Antibody variants against a MazG-like protein

The binder, an antibody Fv, covers a mostly helical surface of an NTP pyrophosphohydrolase MazG-like domain-containing protein from the Asgard group. This surface includes a helix end with its adjoining loop, an aromatic patch and a cluster of acidic side chains.

Target sequence: MTDLETICQQIDGLIASLGGYWSKEWLIYPVMEELGEFSKELQIAEGLHPEKTTSKEKMEEEFGDLLFAVLALGRGLNVDIEQAIIKSIKKFQTRDIK

Starting design: VH: QVQLQESGPGLVKPSETLSLTCTVSGFSVSISFWHWVRQAPGKGLEWLGVIAAAGSAEYNTPFTSRLTISVDTSKNQFSLKLSSVTAADTAVYYCARLRRFAFKHWGQGTLVTVSS VL: EIVLTQSPDFQSVTPKEKVTITCRASQSSNKAVHWYQQKPDQSPKLLIKHTSTLESGIPSRFSGSGSGTDFTLTINSLEAEDAATYYCQQLNGPSATFGQGTKLEIK

Predicted complex (target, then binder):
């Protein structure tokens, strides 16, 4: 199993080969695009487009693209991604348990 | 599937504004990267500019003073306006979508001739 | 600003030959190059993305390679339907630059 920082470093390498991280004003738009694409795949899975089909592999591919975009956003903004998600988990655990 | 279609006048007089619209189907214009590319007769592809949601846009340097790209979310369209045109602006104009770092989806292209 | 220069501008080729088209960037950037095919009166068609990744539905006789400033598109065993103009392209953020094109004609 590959740890999160190693995955993020692989993302940095790929982004560099694709032209580098975009300026901050542009970084959100790939996330919006991939969310839209994944939402379409979910609609197919729920039968909202009966002439179309999907698969577990296709769903995982589109989810992976969405996650890639979110991690790239965090990397481009210099977010400490691991600590950010740990902090959110703690926050939700504390709020929900009380 | 995403489909793009250019529309607009095929003839524009010199010094006037060239105005084109790209109609998008199969995906929301608000949430991707929409480009204009043109090709003068017998010449290569020339990138003009890009727009994303909320109107963020970038233009190729020679066009920054004359080119505006805009989005109409109610019609699911994006548009190009190129002011002060000359015969050098005669070209086939393509709209295209940037997806996963490359241009997979292109319109069919529309010829615009700049002539008196 | 990066300029992409293709070579050759034009080449007349015989079917079943191996054809190599080059794309040179004016600056080293380690950025990927994407390749497009355009037949007369048609829109460009994506062939190769990320320098070497073949787009779905594109015949395996097409391949791409390169890094830094020098990139190539190779057609192994050219077919008559490959007569077209080929363009390389790079991104800089959301912005794009195209090479001037390479026209292939079949004898």
């Amino acid at each position: 199993m590959t740890d999160l920082e190693t995955i993020c470093q692989q993302i940095d390498g790929l982004i560099a080969s694709l032209g580098g991280y975009w300026s901050k004003e542009w970084l959100i738009y790939p996330v919006m695009e991939e969310l839209g694409e994944f939402s379409k795949e979910l609609q197919i899975a729920e039968g909202l487009h009966p002439e179309k089909t999907t698969s577990k592999e296709k769903m995982e591919e589109e989810f992976g693209d969405l996650l890639f975009a979110v991690l790239a956003l965090g990397r481009g903004l210099n977010v400490d991604i691991e600590q950010a998600i740990i902090k959110s988990i703690k926050k939700f655990q504390t709020r929900d348990i009380k | 599937q995403v489909q793009l279609q250019e529309s607009g006048p095929g003839l524009v007089k010199p010094s006037e504004t060239l105005s084109l619209t790209c109609t998008v189907s199969g995906f929301s214009v608000s949430i991707s990267f929409w480009h204009w590319v043109r090709q003068a007769p017998g010449k290569g592809l020339e990138w003009l500019g890009v727009i994303a949601a909320a109107g963020s846009a970038e233009y190729n340097t020679p066009f920054t003073s004359r080119l505006t790209i805009s989005v109409d979310t109610s019609k699911n369209q994006f548009s190009l306006k190129l002011s002060s045109v000359t015969a050098a602006d005669t070209a086939v104009y393509y709209c295209a979508r940037l997806r996963r770092f490359a241009f997979k989806h292109w319109g069919q292209g529309t010829l615009v001739t700049v002539s008196s | 600003e990066i300029v992409l220069t293709q070579s050759p501008d034009f080449q007349s080729v015989t079917p079943k030959e191996k054809v190599t088209i080059t794309c040179r960037a004016s600056q080293s950037s380690n950025k990927a190059v994407h390749w497009y095919q355009q037949k007369p009166d048609q829109s460009p068609k994506l062939l190769i993305k990320h320098t070497s990744t073949l787009e779905s539905g594109i015949p395996s006789r097409f391949s791409g390679s390169g890094s830094g400033t020098d990139f190539t598109l190779t057609i192994n065993s050219l077919e008559a339907e490959d007569a077209a103009t080929y363009y390389c392209q790079q991104l800089n953020g959301p912005s794009a630059t195209f090479g001037q094109g390479t026209k292939l004609e079949i004898k």

All structures and mutation effects here come from computational prediction, not measurement. Binder residues are marked heavy or light, and all others belong to the target; numbering is sequential along each chain. Each variant is built on and compared with the template, the best design so far.

Heavy Arg97 forms salt bridges with Glu33 and Glu37, while light Asn30 grazes Ala16 and Ser17. Is it true that heavy R97Q + light N30T would leave predicted binding unaffected?

Result: No, binding is predicted to drop. The variant cannot be placed reliably on the target, so its contacts offer no explanation.

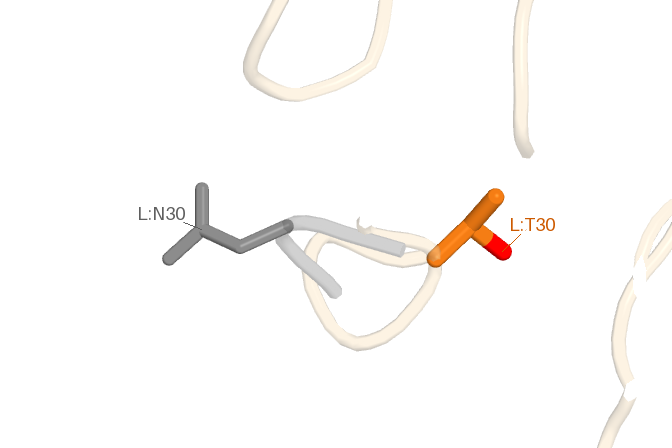
Light N30T is overlaid on the template's pose, old side chain gray and new orange, with no target residue (blue in other close-ups) near enough to draw. Only one of the repeated predictions is pictured each time, with dashes for its possible hydrogen bonds; some don't hold up in repeat predictions, and the text doesn't count them.

Heavy Phe101 rests against Leu18, and light Ala32 shares a backbone hydrogen bond with Ser17. How does heavy F101Y + light A32V affect predicted affinity?

Result: Predicted affinity increases, and this becomes the template. Both contacts persist, light Val32 adds packing against Ser17, and light Gly93 gains a backbone bond to Gly19. A closer fit around the helix end may be responsible.

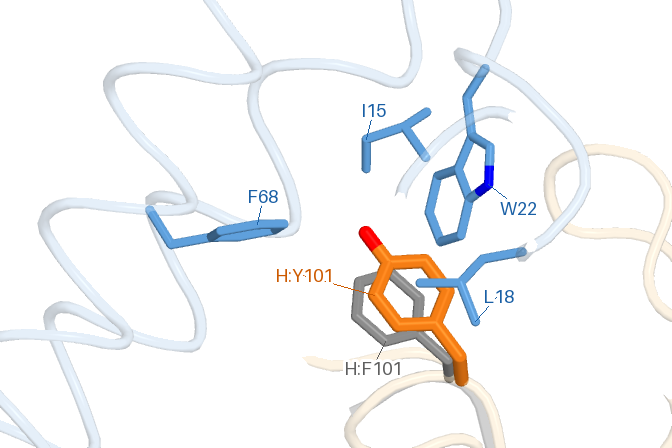
Heavy F101Y is shown with Ile15, Leu18, Trp22 and Phe68.

Heavy Arg100 pairs with the charges of Glu61, Glu62 and Asp65, and light Pro94 lies against Trp22 and Trp26. Would heavy R100H + light P94I hurt the modelled grip?

Result: No, it is predicted to improve it, and both mutations are kept. Heavy His100 hydrogen-bonds to Glu34, light Ile94 retains both tryptophans, and heavy Tyr101 now reaches Trp22. A compact polar group may suit this acidic spot, and isoleucine may cover the rings better than proline.

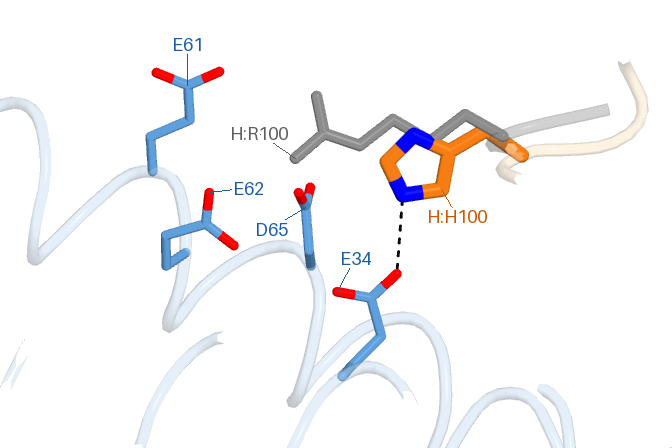
Heavy R100H is shown with Glu34, Glu61, Glu62 and Asp65.

Heavy Ala52 touches Trp26 and Tyr29, and light Ile94 touches Trp22 and Trp26. Does heavy A52N + light I94P leave predicted binding better or worse than the template's?

Result: Worse, by prediction. Both positions keep their partners, but heavy Ala54 loses its backbone bond to Tyr29, and light Asn30 its bond to Leu18. The return to rigid proline may be the cost, though it is not tested alone.

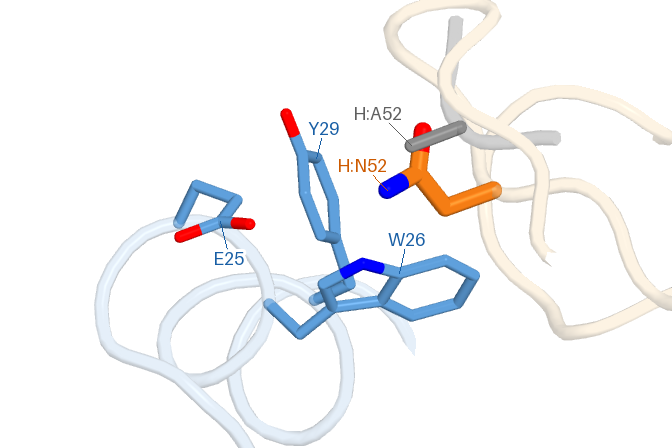
Heavy A52N is shown with Glu25, Trp26 and Tyr29.

Heavy Ser32 hydrogen-bonds to Glu33, and heavy Val50 leans on Trp26. Does heavy S32I + V50M confer improved recognition in the model?

Result: No, predicted recognition worsens greatly. Heavy Ile32 touches Glu33 without the hydrogen bond, and heavy Met50 finds no lasting contact. A nonpolar group beside a carboxylate and lost tryptophan packing could both contribute.

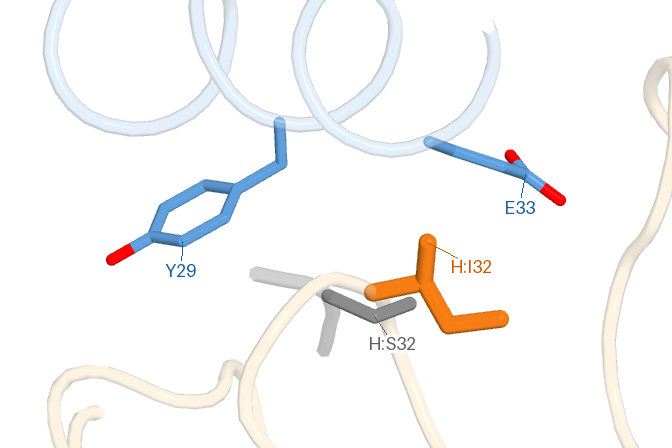
Heavy S32I is shown with Tyr29 and Glu33.

Heavy Phe33 sits against Trp22, Trp26 and Tyr29, and heavy Ala52 also meets Trp26 and Tyr29. Is it true that heavy F33V + A52N would leave predicted binding unaffected?

Result: No, binding is expected to rise, and the template takes both mutations. The new side chains keep the same partners, while light Val32 and light Gly93 regain backbone bonds to Ser17 and Gly19. Since heavy A52N also appears in a losing pair, the smaller valine may be what lets the interface settle.

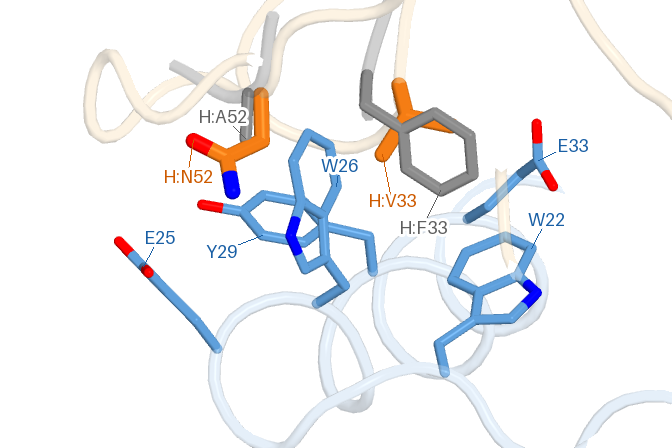
Heavy F33V + A52N is shown with Trp22, Glu25, Trp26, Tyr29 and Glu33.

Heavy Val33 now contacts that aromatic patch, and the backbone of heavy Ala54 bonds to Tyr29. What does heavy V33F + A54K do to computed affinity?

Result: Computed affinity decreases. Heavy Phe33 meets the same rings, but heavy Lys54 only brushes Tyr29, and backbone bonds to Glu33 and Ser17 disappear. Extra bulk at either position may shift the binder.

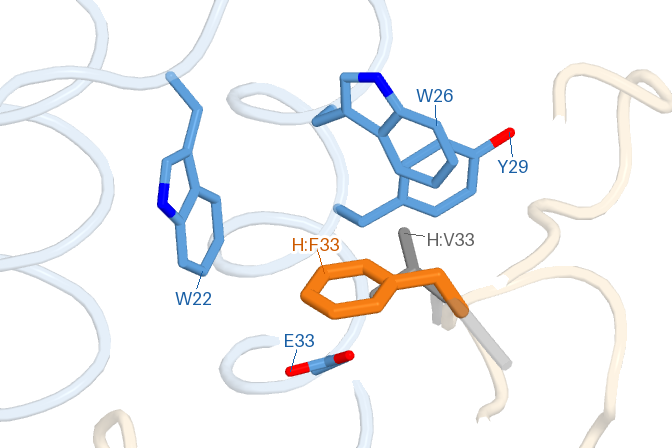
Heavy V33F is shown with Trp22, Trp26, Tyr29 and Glu33.

Heavy Val33 touches Trp22, Trp26 and Tyr29, with heavy Val50 also against Trp26. Would heavy V33Y + V50M hurt the predicted grip?

Result: Yes, predicted binding weakens sharply. Heavy Tyr33 adds Pro30 to its partners and heavy Met50 keeps Trp26, so lost contacts do not explain the fall. Crowding by the larger side chains is one possibility.

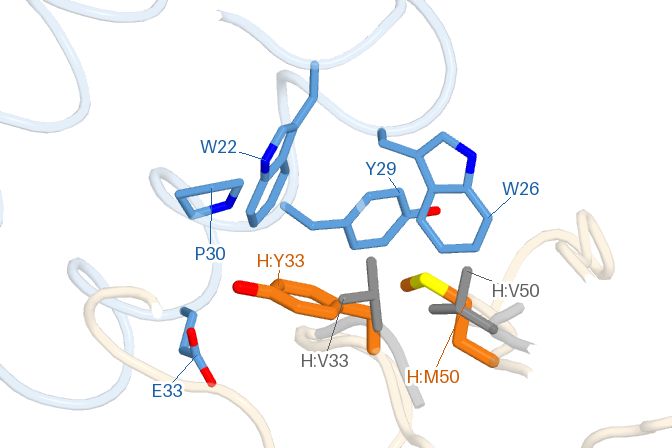
Heavy V33Y + V50M is shown with Trp22, Trp26, Tyr29, Pro30 and Glu33.

Heavy Asn52 lies against Trp26 and Tyr29, and in this template heavy His100 hydrogen-bonds to Glu34 and Asp65. Is heavy N52A + H100N expected to bind better or worse?

Result: It is expected to bind worse. Heavy Ala52 keeps both aromatic partners, but heavy Asn100 scarcely reaches Glu34. Asparagine may be too short to replace histidine's bonds.

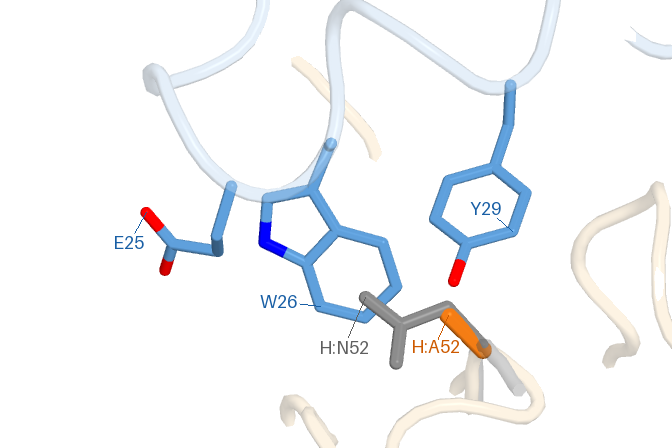
Heavy N52A is shown with Glu25, Trp26 and Tyr29.

Heavy Tyr101 contacts Leu18 and Trp22, while light Ile94 covers Trp22 and Trp26. Does heavy Y101F + light I94P improve predicted recognition?

Result: No, predicted recognition worsens. Light Pro94 keeps both tryptophans, but heavy Phe101 trades Trp22 for Ile15 and Phe68, and heavy His100 loses its bond to Glu34. The tyrosine hydroxyl may help position this loop, although proline could share the blame.

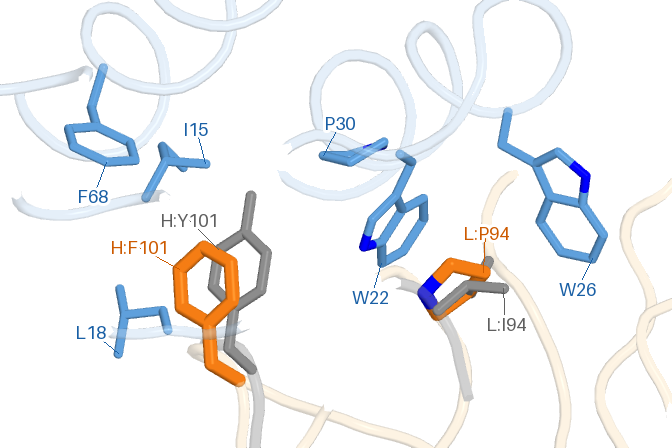
Heavy Y101F + light I94P is shown with Ile15, Leu18, Trp22, Trp26, Pro30 and Phe68.

Heavy Ile31 touches Met32 and shares a backbone bond with Glu33; light Ile94 meets Trp22 and Trp26. Is it true that heavy I31V + light I94H would leave modelled binding unaffected?

Result: Yes, modelled binding is essentially unaffected, and the template stays. Those contacts survive, and light His94 adds a hydrogen bond to Ser23. Valine apparently suffices beside Met32, and histidine's ring may cover the tryptophans much as isoleucine does.

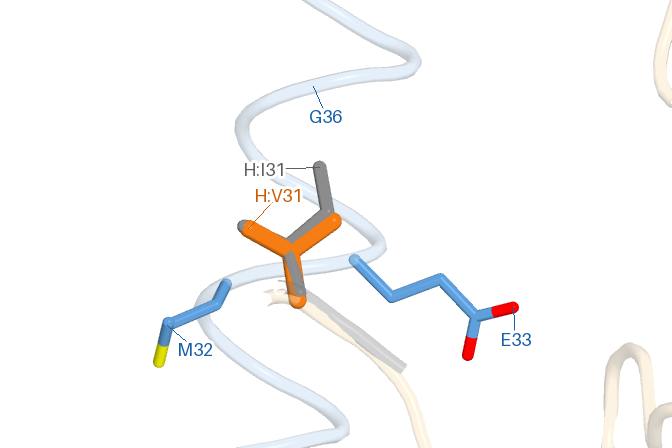
Heavy I31V is shown with Met32, Glu33 and Gly36.

Heavy Arg97 still bridges to Glu33 and Glu37, and the backbone of light Gly93 bonds to Gly19 and Trp22. How does heavy R97S + light G93H affect predicted affinity?

Result: There is no discernible predicted effect, and neither mutation is kept. Heavy Ser97 makes no stable contact, while light His93 retains the backbone bonds and adds a bond to the Tyr21 backbone. Either the salt bridges are dispensable or the new bond offsets their loss.

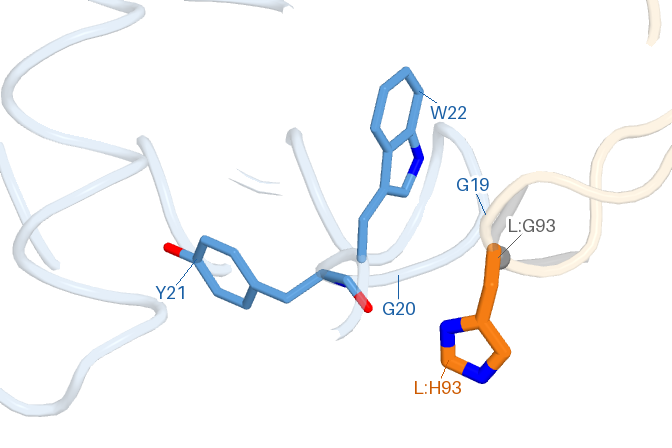
Light G93H is shown with Gly19, Gly20, Tyr21 and Trp22.

Heavy Glu58 lies along Trp26, and light Gly93 holds Gly19 and Trp22. Would heavy E58M + light G93S hurt the modelled grip?

Result: No, binding is predicted to hold steady, and the template is unchanged. Heavy Met58 still meets Trp26, suggesting that this contact needs no charge. Light Ser93 bonds instead to the backbones of Leu18 and Tyr21, perhaps an even exchange.

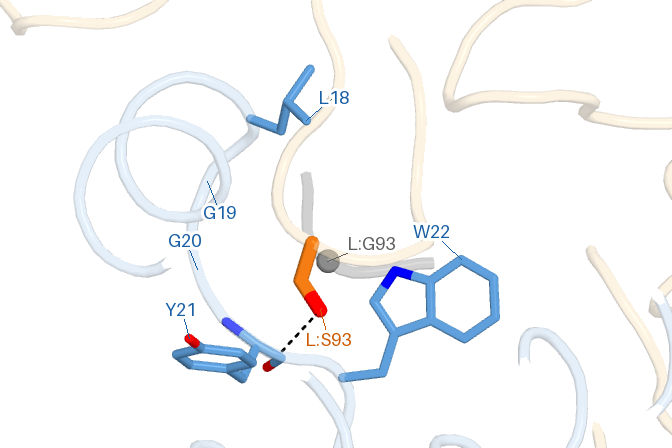
Light G93S is shown with Leu18, Gly19, Gly20, Tyr21 and Trp22.

Heavy Ala53 only skims Tyr29, while heavy Tyr101 rests against Leu18 and Trp22. Does heavy A53I + Y101M leave predicted binding better or worse?

Result: Far worse, by prediction. Heavy Ile53 engages Tyr29 and heavy Met101 keeps both partners, but heavy Leu98 leaves Trp22 and heavy His100 loses its Glu34 bond. Flexible methionine may support the loop less well than tyrosine, though isoleucine's bulk could also matter.

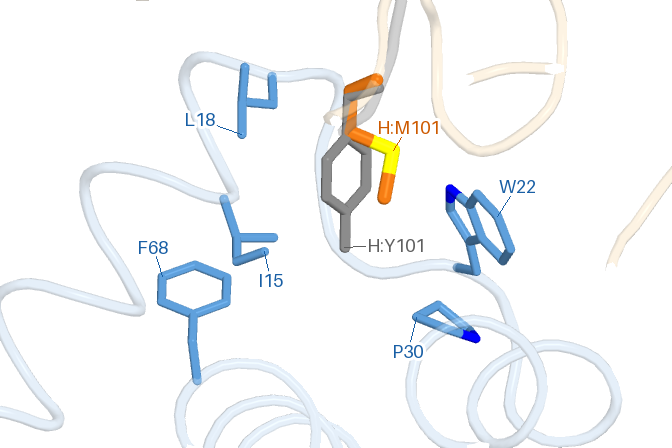
Heavy Y101M is shown with Ile15, Leu18, Trp22, Pro30 and Phe68.

Heavy Asn52 contacts Trp26 and Tyr29, and heavy Glu58 also touches Trp26. Does heavy N52W + E58W confer better computed recognition?

Result: No, computed recognition is much worse. Heavy Trp52 extends to Met32, but heavy Trp58 hardly meets Trp26 and heavy Val33 loses Trp22. The large rings probably disturb the fit over the aromatic patch.

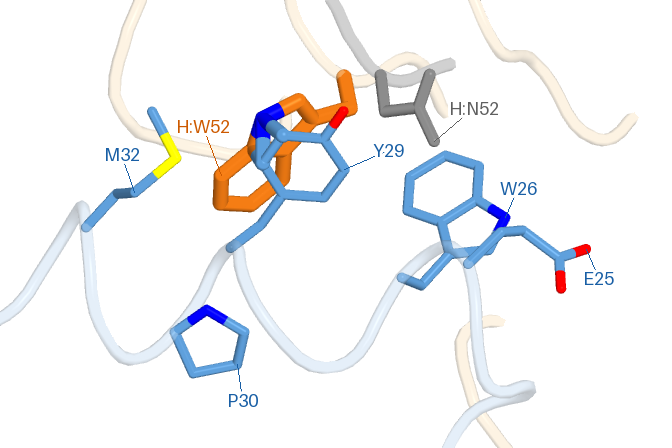
Heavy N52W is shown with Glu25, Trp26, Tyr29, Pro30 and Met32.

The best design carries heavy F33V + A52N + R100H + F101Y and light A32V + P94I. It has a confidently modelled interface and is predicted to bind far better than the start.

Final design: VH: QVQLQESGPGLVKPSETLSLTCTVSGFSVSISVWHWVRQAPGKGLEWLGVINAAGSAEYNTPFTSRLTISVDTSKNQFSLKLSSVTAADTAVYYCARLRHYAFKHWGQGTLVTVSS VL: EIVLTQSPDFQSVTPKEKVTITCRASQSSNKVVHWYQQKPDQSPKLLIKHTSTLESGIPSRFSGSGSGTDFTLTINSLEAEDAATYYCQQLNGISATFGQGTKLEIK

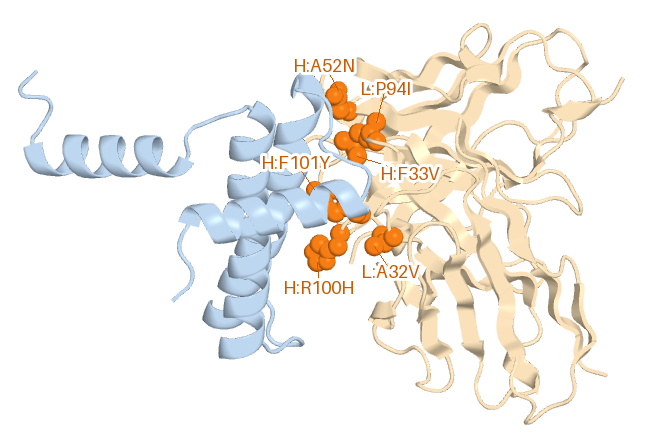
The final complex shows the target in pale blue and the binder in pale orange, with side chains changed from the start as orange spheres.

Because the mutations come in pairs, preferences at single positions remain inferences. Over Trp22, Trp26 and Tyr29, the predictions favor modest side chains: valine at heavy 33 and 50, asparagine at heavy 52, and isoleucine or histidine at light 94. Near Ser17 and Leu18, they favor valine at light 32 and tyrosine at heavy 101. The acidic cluster appears to suit hydrogen-bond donors, namely serine at heavy 32 and histidine at heavy 100, beside the salt bridges of the unvaried heavy Arg99.

Heavy 31, 58 and 97 and light 93 tolerate some substitutions. The predictions argue against added bulk around the aromatic patch, proline at light 94, a nonpolar side chain at heavy 32, and the tested replacements for heavy His100 and Tyr101.